User: How can a small helical binder cover a surface where greasy side chains sit among charges and exposed loop backbone? The target is a phosphohydrolase from Bacillaceae.

Target sequence: MSMTKEKALLFASKAHEGQTRKGTGYPYIMHPVAVGHILDESGFPDEVVMAGYLHDTVEDTDVTREDLLSEFSQDVTDQVMANTENKLLSWEERKQHTINFVAEAPLNVRAVIVADKLDNLKALIRDHETFGDEVWAFFKRGKEKQRWYYTSIAMNVFVGLKPDEVPELFHIFKTEVDMFFNNKLSL

Starting binder, 67 residues: MKKIKSLSDGKILKFLVLVDNFEKEADKLWKKASKNGEFDSSEFKKLIKRMTKEFWKKVNELFESKR

Structure prediction before any mutation:
């Protein structure tokens, strides 16, 4: 692992120290680590991988935009900020904003969003295999809003991209969404 | 938030080992629940919460080590 990627991972680990995922109780840091690893294994540049490790630091911790700029590049900071939701908005408003944004976002910003949602989806699939339909009680808005959000992202992430520009990660994500939420036969 | 001090490469590797060990143990627990019939979901969550407390204890000890 490069020293810059190690720095971002360490920074995220300190920022999320002691946090747990609601519902399952897993250490929250497992998610940012997984997101960064998905991006790294998919062959994205180091700065994208770093943004993956850091993507929830401003949203979920005391970390500020200025803190990120003091430790990382403008590019890494801008990618994290692009993925940070406005918590003054309702759940539906925040998700609609992301759905609209991903259709116009730069490829690398889309990649962080996709890796984030792919890791969340993998956890949801595993939880569903464990708890069955009781898993939907973890989501205030329920299954149909989750289907709407995942399906909408999986559709919009392709907008404006030529077929040869689409990362394999996006195809993997769309396939997993369709299989889990939409009961489509694997092709 | 406190500024992140430089840590040795050994601490990063130790942190990643803690992450890997947690994932492996959680996966073992999950596979048992999936293959051998239904676990009580409450008991599964209880075990995960205990593992998570131990994880953060080890991580805190690692980060409080001064070099």
């Amino acid at each position: 692992m490069s020293m810059t990627k190690e720095k971002a991972l360490l920074f995220a680990s300190k920022a999320h120290e002691g946090q747990t995922r609601k519902g399952t109780g897993y250490p929250y840091i497992m998610h940012p680590v997984a997101v960064g690893h998905i991006l790294d294994e998919s062959g994205f540049p180091d700065e994208v991988v770093m943004a993956g490790y850091l993507h929830d630091t401003v949203e979920d911790t005391d970390v500020t935009r200025e803190d990120l700029l003091s430790e990382f590049s403008q590019d890494v900071t801008d990618q994290v900020m692009a993925n940070t939701e406005n918590k003054l908005l309702s759940w539906e408003e925040r998700k609609q904003h992301t759905i609209n944004f991903v259709a116009e976002a730069p490829l690398n910003v889309r990649a962080v969003i996709v890796a984030d949602k792919l890791d969340n989806l993998k956890a949801l699939i595993r939880d569903h295999e464990t708890f069955g339909d009781e898993v939907w009680a973890f989501f205030k808005r329920g299954k149909e809003k989750q289907r709407w959000y995942y399906t909408s992202i999986a559709m919009n992430v392709f907008v404006g991209l030529k077929p040869d520009e689409v990362p394999e990660l996006f195809h993997i994500f769309k396939t997993e969404v369709d299989m889990f939420f939409n009961n489509k036969l694997s092709l | 938030m406190k500024k992140i001090k430089s840590l040795s490469d050994g601490k990063i590797l130790k942190f990643l080992v803690l992450v890997d060990n947690f994932e492996k143990e959680a996966d073992k627990l999950w596979k048992k629940a999936s293959k051998n019939g239904e676990f009580d979901s409450s008991e599964f969550k209880k075990l995960i919460k205990r593992m998570t407390k131990e994880f953060w204890k080890k991580v805190n000890e690692l980060f409080e080590s001064k070099r």

Model: It has to bury the nonpolar patches without leaving polar groups unpartnered. All structures and binding changes here come from computer prediction, not measurement. Each design is compared with the parent sequence, the best binder so far, and its substitutions carry forward only if it improves on that.

User: After Ile4Ala + Lys49Leu + Phe63Glu, does the binder bind more or less avidly?

Model: Less avidly, the predictions say. Binder Phe63 lies against target Leu10, whereas glutamate loses that contact and sits near target Glu17, where repulsion is plausible. The new Leu49 settles against target Gly25, and position 4 makes no lasting contact either way.

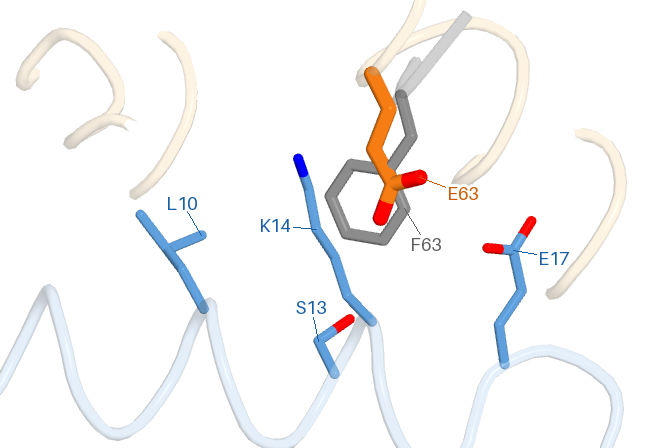
Phe63Glu near target Leu10 and Glu17, with the old side chain gray, the new one orange and target residues blue. Here and below, any dashes link polar atoms that lie close in one sampled model; a bond that most other predictions lack is treated as absent in the text.

User: Would a Val19Ala + Phe22Ile variant lose grip?

Model: Yes, its predicted grip loosens greatly. In the binder's first helix, Val19 meets target Met30, and Phe22 covers target Tyr26, Pro27 and Met30. With both smaller, no reliable bound arrangement emerges. Lost nonpolar burial is a likely cause, though neither substitution is tested alone.

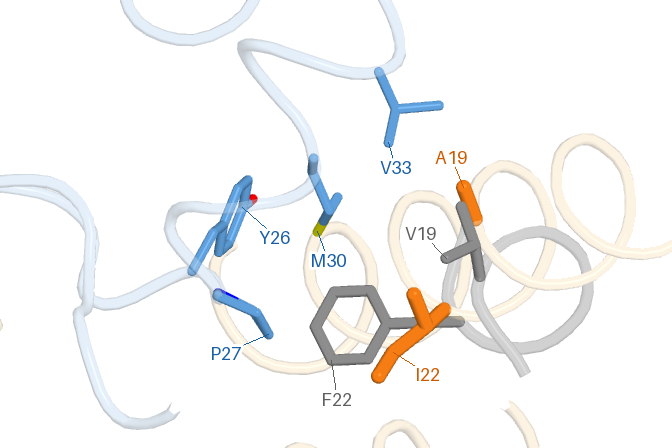
Phe22Ile and Val19Ala beside target Tyr26, Pro27, Met30 and Val33.

User: Imagine changing only Thr52Asn. How would affinity compare?

Model: Predicted affinity is higher, so this becomes the parent sequence. Both side chains, on the second helix, hydrogen-bond to the backbone of target Gly25 and touch target Pro27. The binder shifts, bringing its Lys11 against target Glu6 while its Trp30 loses a hydrogen bond to target Thr130. Asparagine's longer reach may allow a better overall fit.

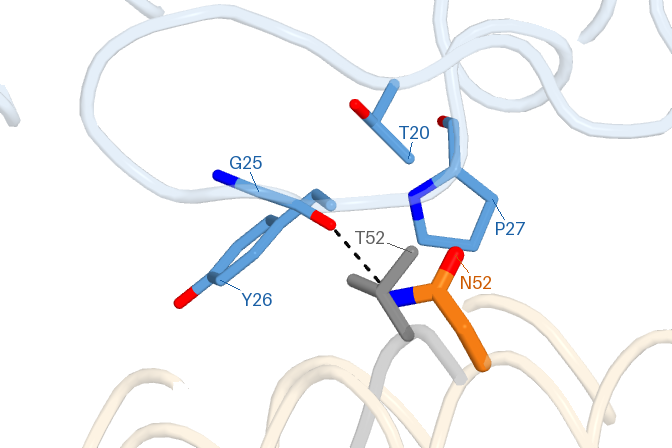
Thr52Asn beside target Gly25, Tyr26 and Pro27.

User: Does Ser8Gly + Asp9Glu + Glu64Ala make binding more or less avid?

Model: Apparently neither; modelled binding is about unchanged. Binder Asp9 forms a salt bridge with target Lys5, while Glu9 here only grazes target Glu6, so that bridge seems dispensable. Position 8 skims the same glutamate before and after, and position 64 stays uninvolved.

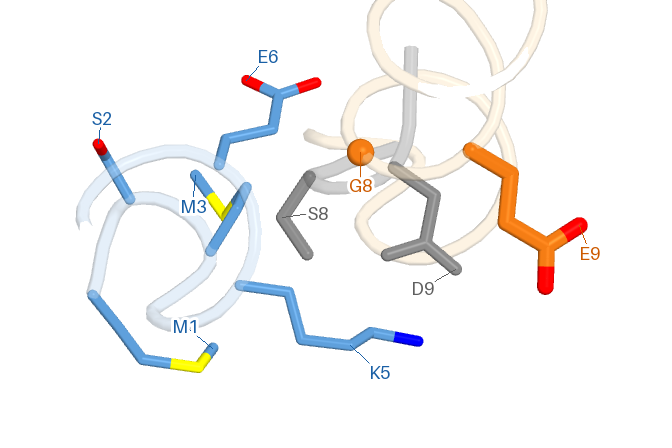
Asp9Glu and Ser8Gly near target Lys5 and Glu6.

User: Would Lys31Gln loosen the grip?

Model: No, the expected grip stays about the same. Neither side chain at this first-helix position holds a contact with the target, which probably explains why the charge matters little.

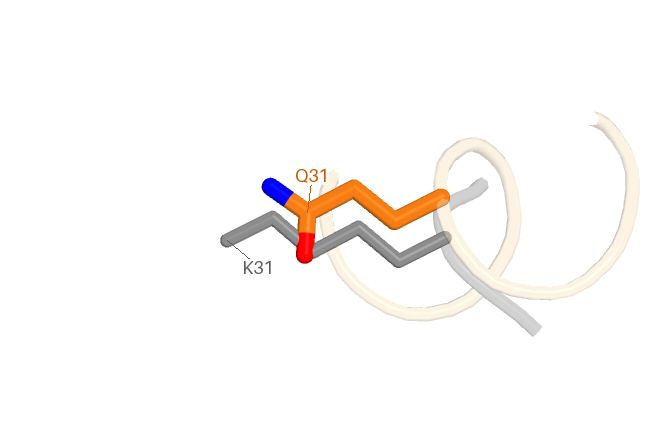
Lys31Gln, with no target residue close enough to draw.

User: Suppose the parent sequence carries Met1Leu + Asp9Glu + Phe15Met. What happens to affinity?

Model: Computed affinity rises, and all three carry forward. Binder Met15 fills the same patch as phenylalanine, against target Leu9, Ile29 and Val33, and binder Val19 now reaches that valine too. Glu9 keeps the bridge to target Lys5 and adds a backbone hydrogen bond with target Glu6, though it nears target Asp40. Position 1 makes no steady contact. Flexible methionine may fit better, but the credit cannot be assigned.

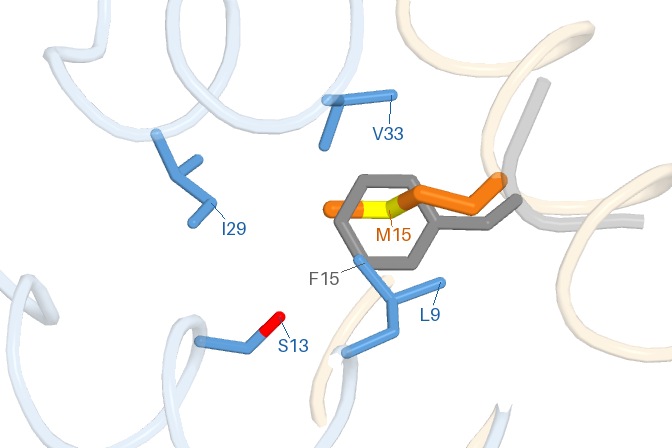
Phe15Met among target Leu9, Ile29 and Val33.

User: After Ser8Lys + Trp56Lys + Phe63Arg, is binding more or less avid?

Model: Far less avid, by prediction. On the second helix, Trp56 spans target Ser13, His16, Glu17 and Ile29, and Phe63 covers target Leu9 and Leu10. None of the three new residues holds a contact, and the binder shifts. Charged chains probably cannot replace those broad aromatic surfaces.

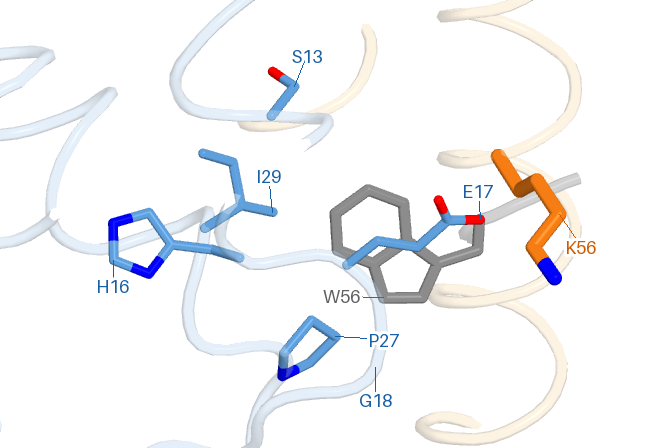
Trp56Lys near target Ser13, His16, Glu17 and Ile29.

User: If Val17Ile + Val19Ser + Asn52Val were made, would it lose grip?

Model: Yes, the modelled grip loosens. Binder Val52 touches target Tyr26 and Pro27, but its side chain cannot hydrogen-bond to target Gly25. Binder Ser19 only brushes target Met30, where valine engages both it and target Val33. Either loss could matter; position 17 stays out of contact.

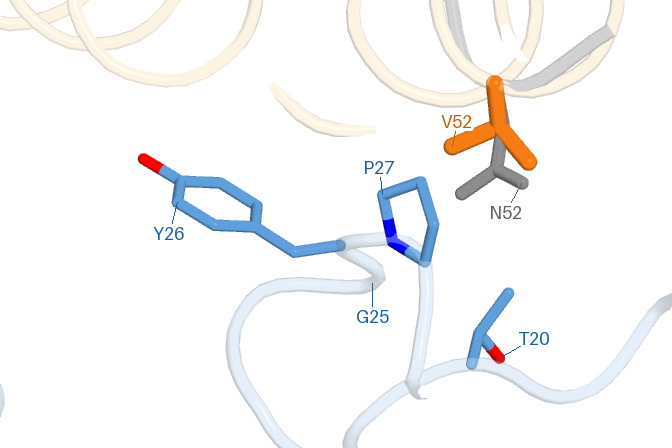
Asn52Val beside target Gly25, Tyr26 and Pro27.

User: How would affinity compare with Lys11Asn + Glu23Tyr + Trp30Thr?

Model: It is predicted to be comparable. Binder Asn11 keeps lysine's contacts with target Glu6, and Thr30 still meets target Thr130. Binder Tyr23 extends beyond target Met30 to target Tyr26 and Arg126. That broader contact brings no net gain, though the substitutions could offset one another.

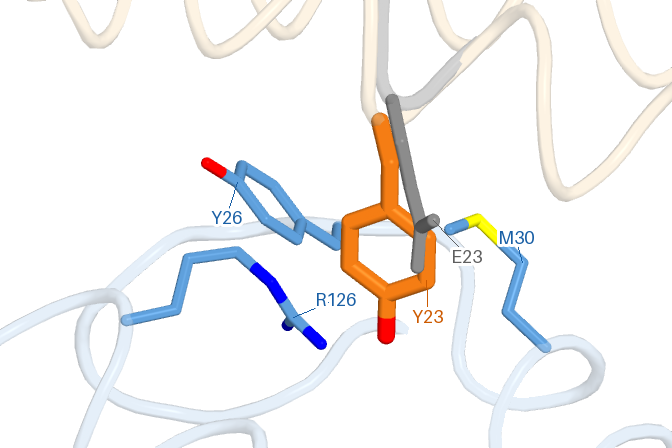
Glu23Tyr beside target Tyr26, Met30 and Arg126.

User: Does Asn60Lys bind more or less avidly?

Model: Neither, judging by the prediction. On the binder's second helix, a hydrogen bond to target Glu17 becomes a salt bridge. Charges pay to shed water, which may cancel the added attraction.

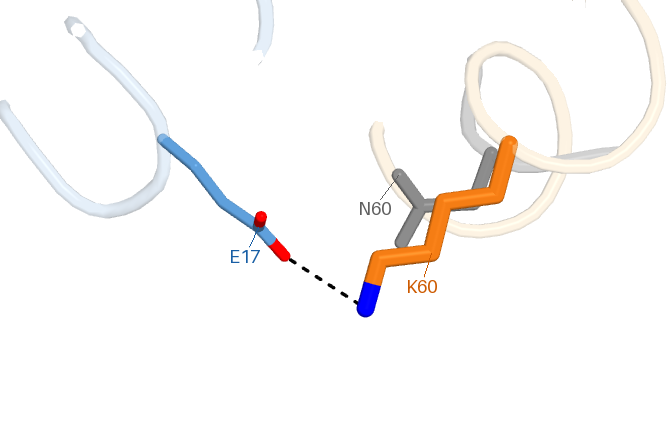
Asn60Lys beside target Glu17.

User: Would Phe44Tyr + Ile48Val cost the binder its grip?

Model: No, the predicted grip tightens, and both join the parent sequence. Binder Phe44 has no stable contact by now, whereas tyrosine rests against target Thr24 and hydrogen-bonds to its backbone. Binder Val48 keeps isoleucine's contacts with target Gly25 and Tyr26. The new hydroxyl is a plausible reason, although the smaller valine may contribute.

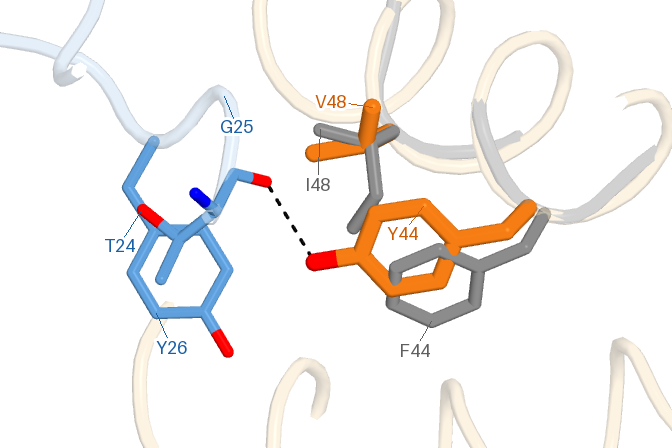
Ile48Val and Phe44Tyr beside target Thr24, Gly25 and Tyr26.

User: Picture the parent sequence with Asp27Gly + Lys35Ala. Where does affinity land?

Model: At roughly the same predicted level. Binder Asp27 only skims target Arg126, while glycine makes a backbone hydrogen bond with target Tyr26. Binder Trp30 trades target Thr130 for target Gly23, Thr24 and Asp127, perhaps an even exchange. Loop position 35 stays clear of the target.

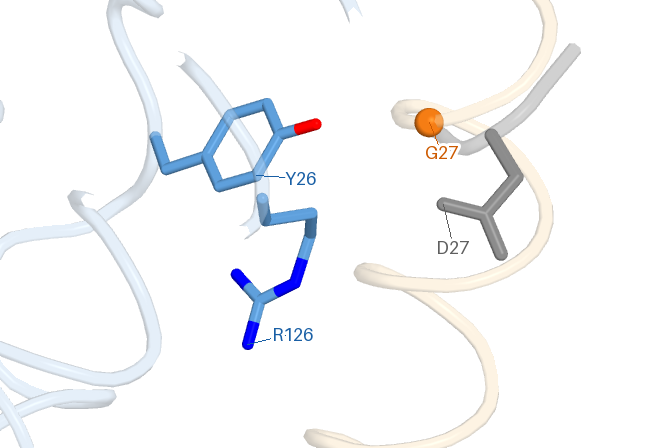
Asp27Gly near target Tyr26 and Arg126.

User: After Asn60Arg + Phe63Ser, is binding more or less avid?

Model: Less avid, the modelling suggests. Binder Arg60 forms a salt bridge with target Glu17, but Ser63 leaves target Leu9 and scarcely reaches target Leu10. Since lysine makes that bridge without penalty, losing the phenyl ring is the likelier cause.

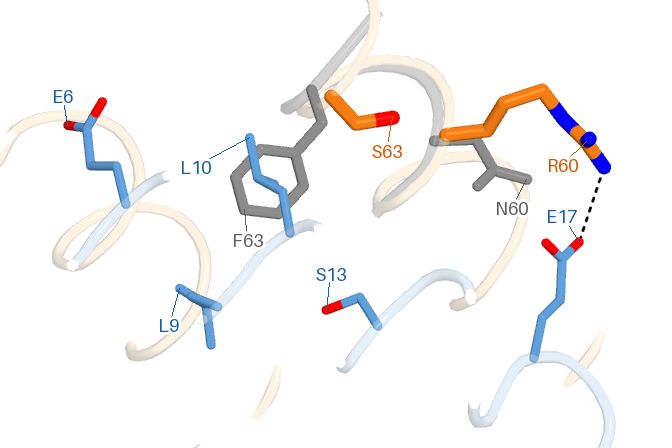
Phe63Ser and Asn60Arg near target Leu9, Leu10 and Glu17.

User: Would Ser8Gly alone weaken the grip?

Model: No, the computed grip holds about steady. Serine and glycine both just graze target Glu6, so the hydroxyl seems to add little.

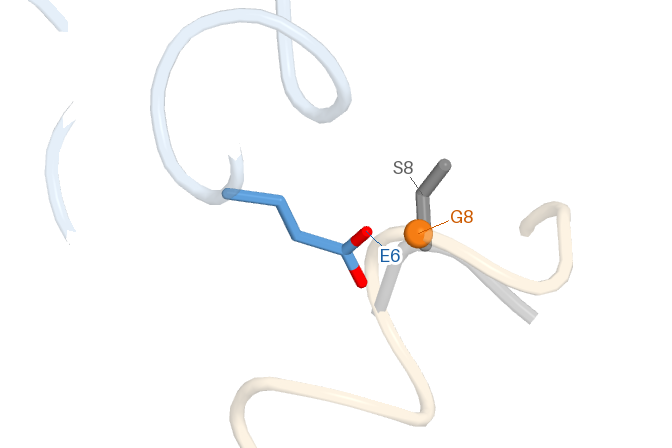
Ser8Gly near target Glu6.

User: Imagine combining Ser8Gly + Asp27Gly + Asn60Lys. How would affinity compare?

Model: Expected affinity is about the same. Binder Gly27 again bonds through its backbone to target Tyr26, Lys60 pairs with target Glu17, and Gly8 brushes target Ser2 and Glu6. Substitutions from neutral designs do not add up to a gain here.

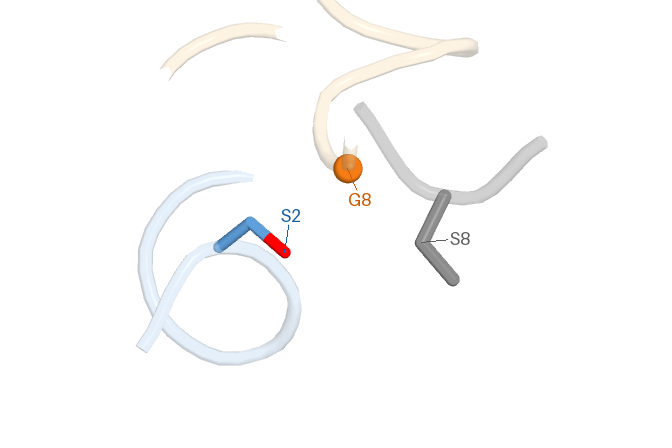
Ser8Gly near target Ser2, with the old binder laid onto the new pose.

User: With Leu7Ile + Lys11Tyr + Ala26Glu, does it bind more or less avidly?

Model: Much less avidly, according to the prediction. Binder Tyr11 reaches beyond target Glu6 to target Leu9, Leu10 and Ser13. Glu26 keeps alanine's contact with target Tyr26 and adds a hydrogen bond, while position 7 still skims target Glu6. These gains don't explain the drop. However, binder Tyr44 loses target Thr24 and Met15 loses target Val33, so the bulkier residues may disturb the fit elsewhere.

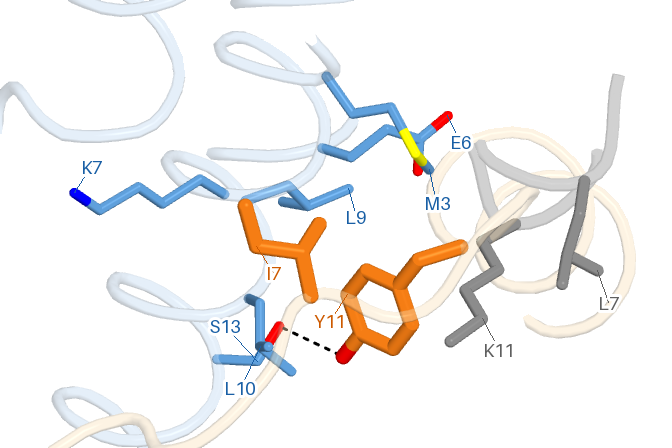
Lys11Tyr and Leu7Ile near target Glu6, Leu9, Leu10 and Ser13.

User: Which design is best overall?

Model: The one carrying Met1Leu + Asp9Glu + Phe15Met + Phe44Tyr + Ile48Val + Thr52Asn. It is predicted to bind far better than the starting binder, with a confidently modelled interface.

Final sequence: LKKIKSLSEGKILKMLVLVDNFEKEADKLWKKASKNGEFDSSEYKKLVKRMNKEFWKKVNELFESKR

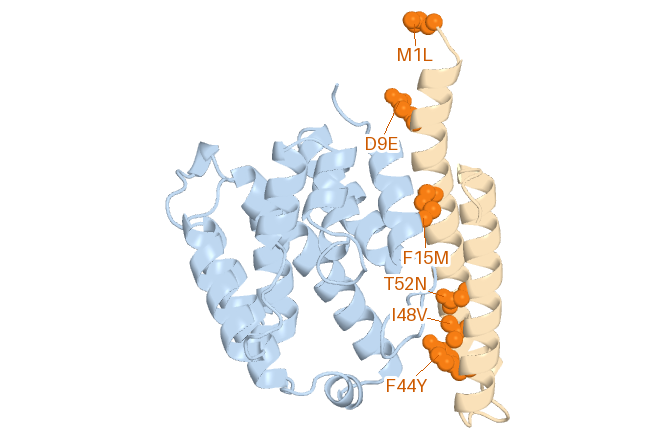
The final complex, with the target pale blue, the binder pale orange and side chains that differ from the start as orange spheres.

User: What does this target want from a binder?

Model: The predictions favor nonpolar cover along both binder helices. Met15, Val19 and Phe22 on the first cover target Leu9, Pro27, Ile29, Met30 and Val33. On the second, aromatic Trp56 lies by target His16 and Ile29, and Phe63 covers target Leu9 and Leu10.

They also favor neutral hydrogen-bond donors facing the target's loop backbone: binder Asn52 at target Gly25, the only gain traced to a single substitution, and Tyr44 at target Thr24, with Val48 alongside. Binder positions 8, 27, 31 and 60 tolerate the changes to glycine, glutamine or lysine seen here, and a salt bridge to target Glu17 brings no predicted benefit.

Designs fare worse when they shrink binder positions 19 and 22, put polar or charged residues at 56 or 63, or enlarge 11 and 26 together. Those warnings all come from combined substitutions, so the blame on any single position remains an inference.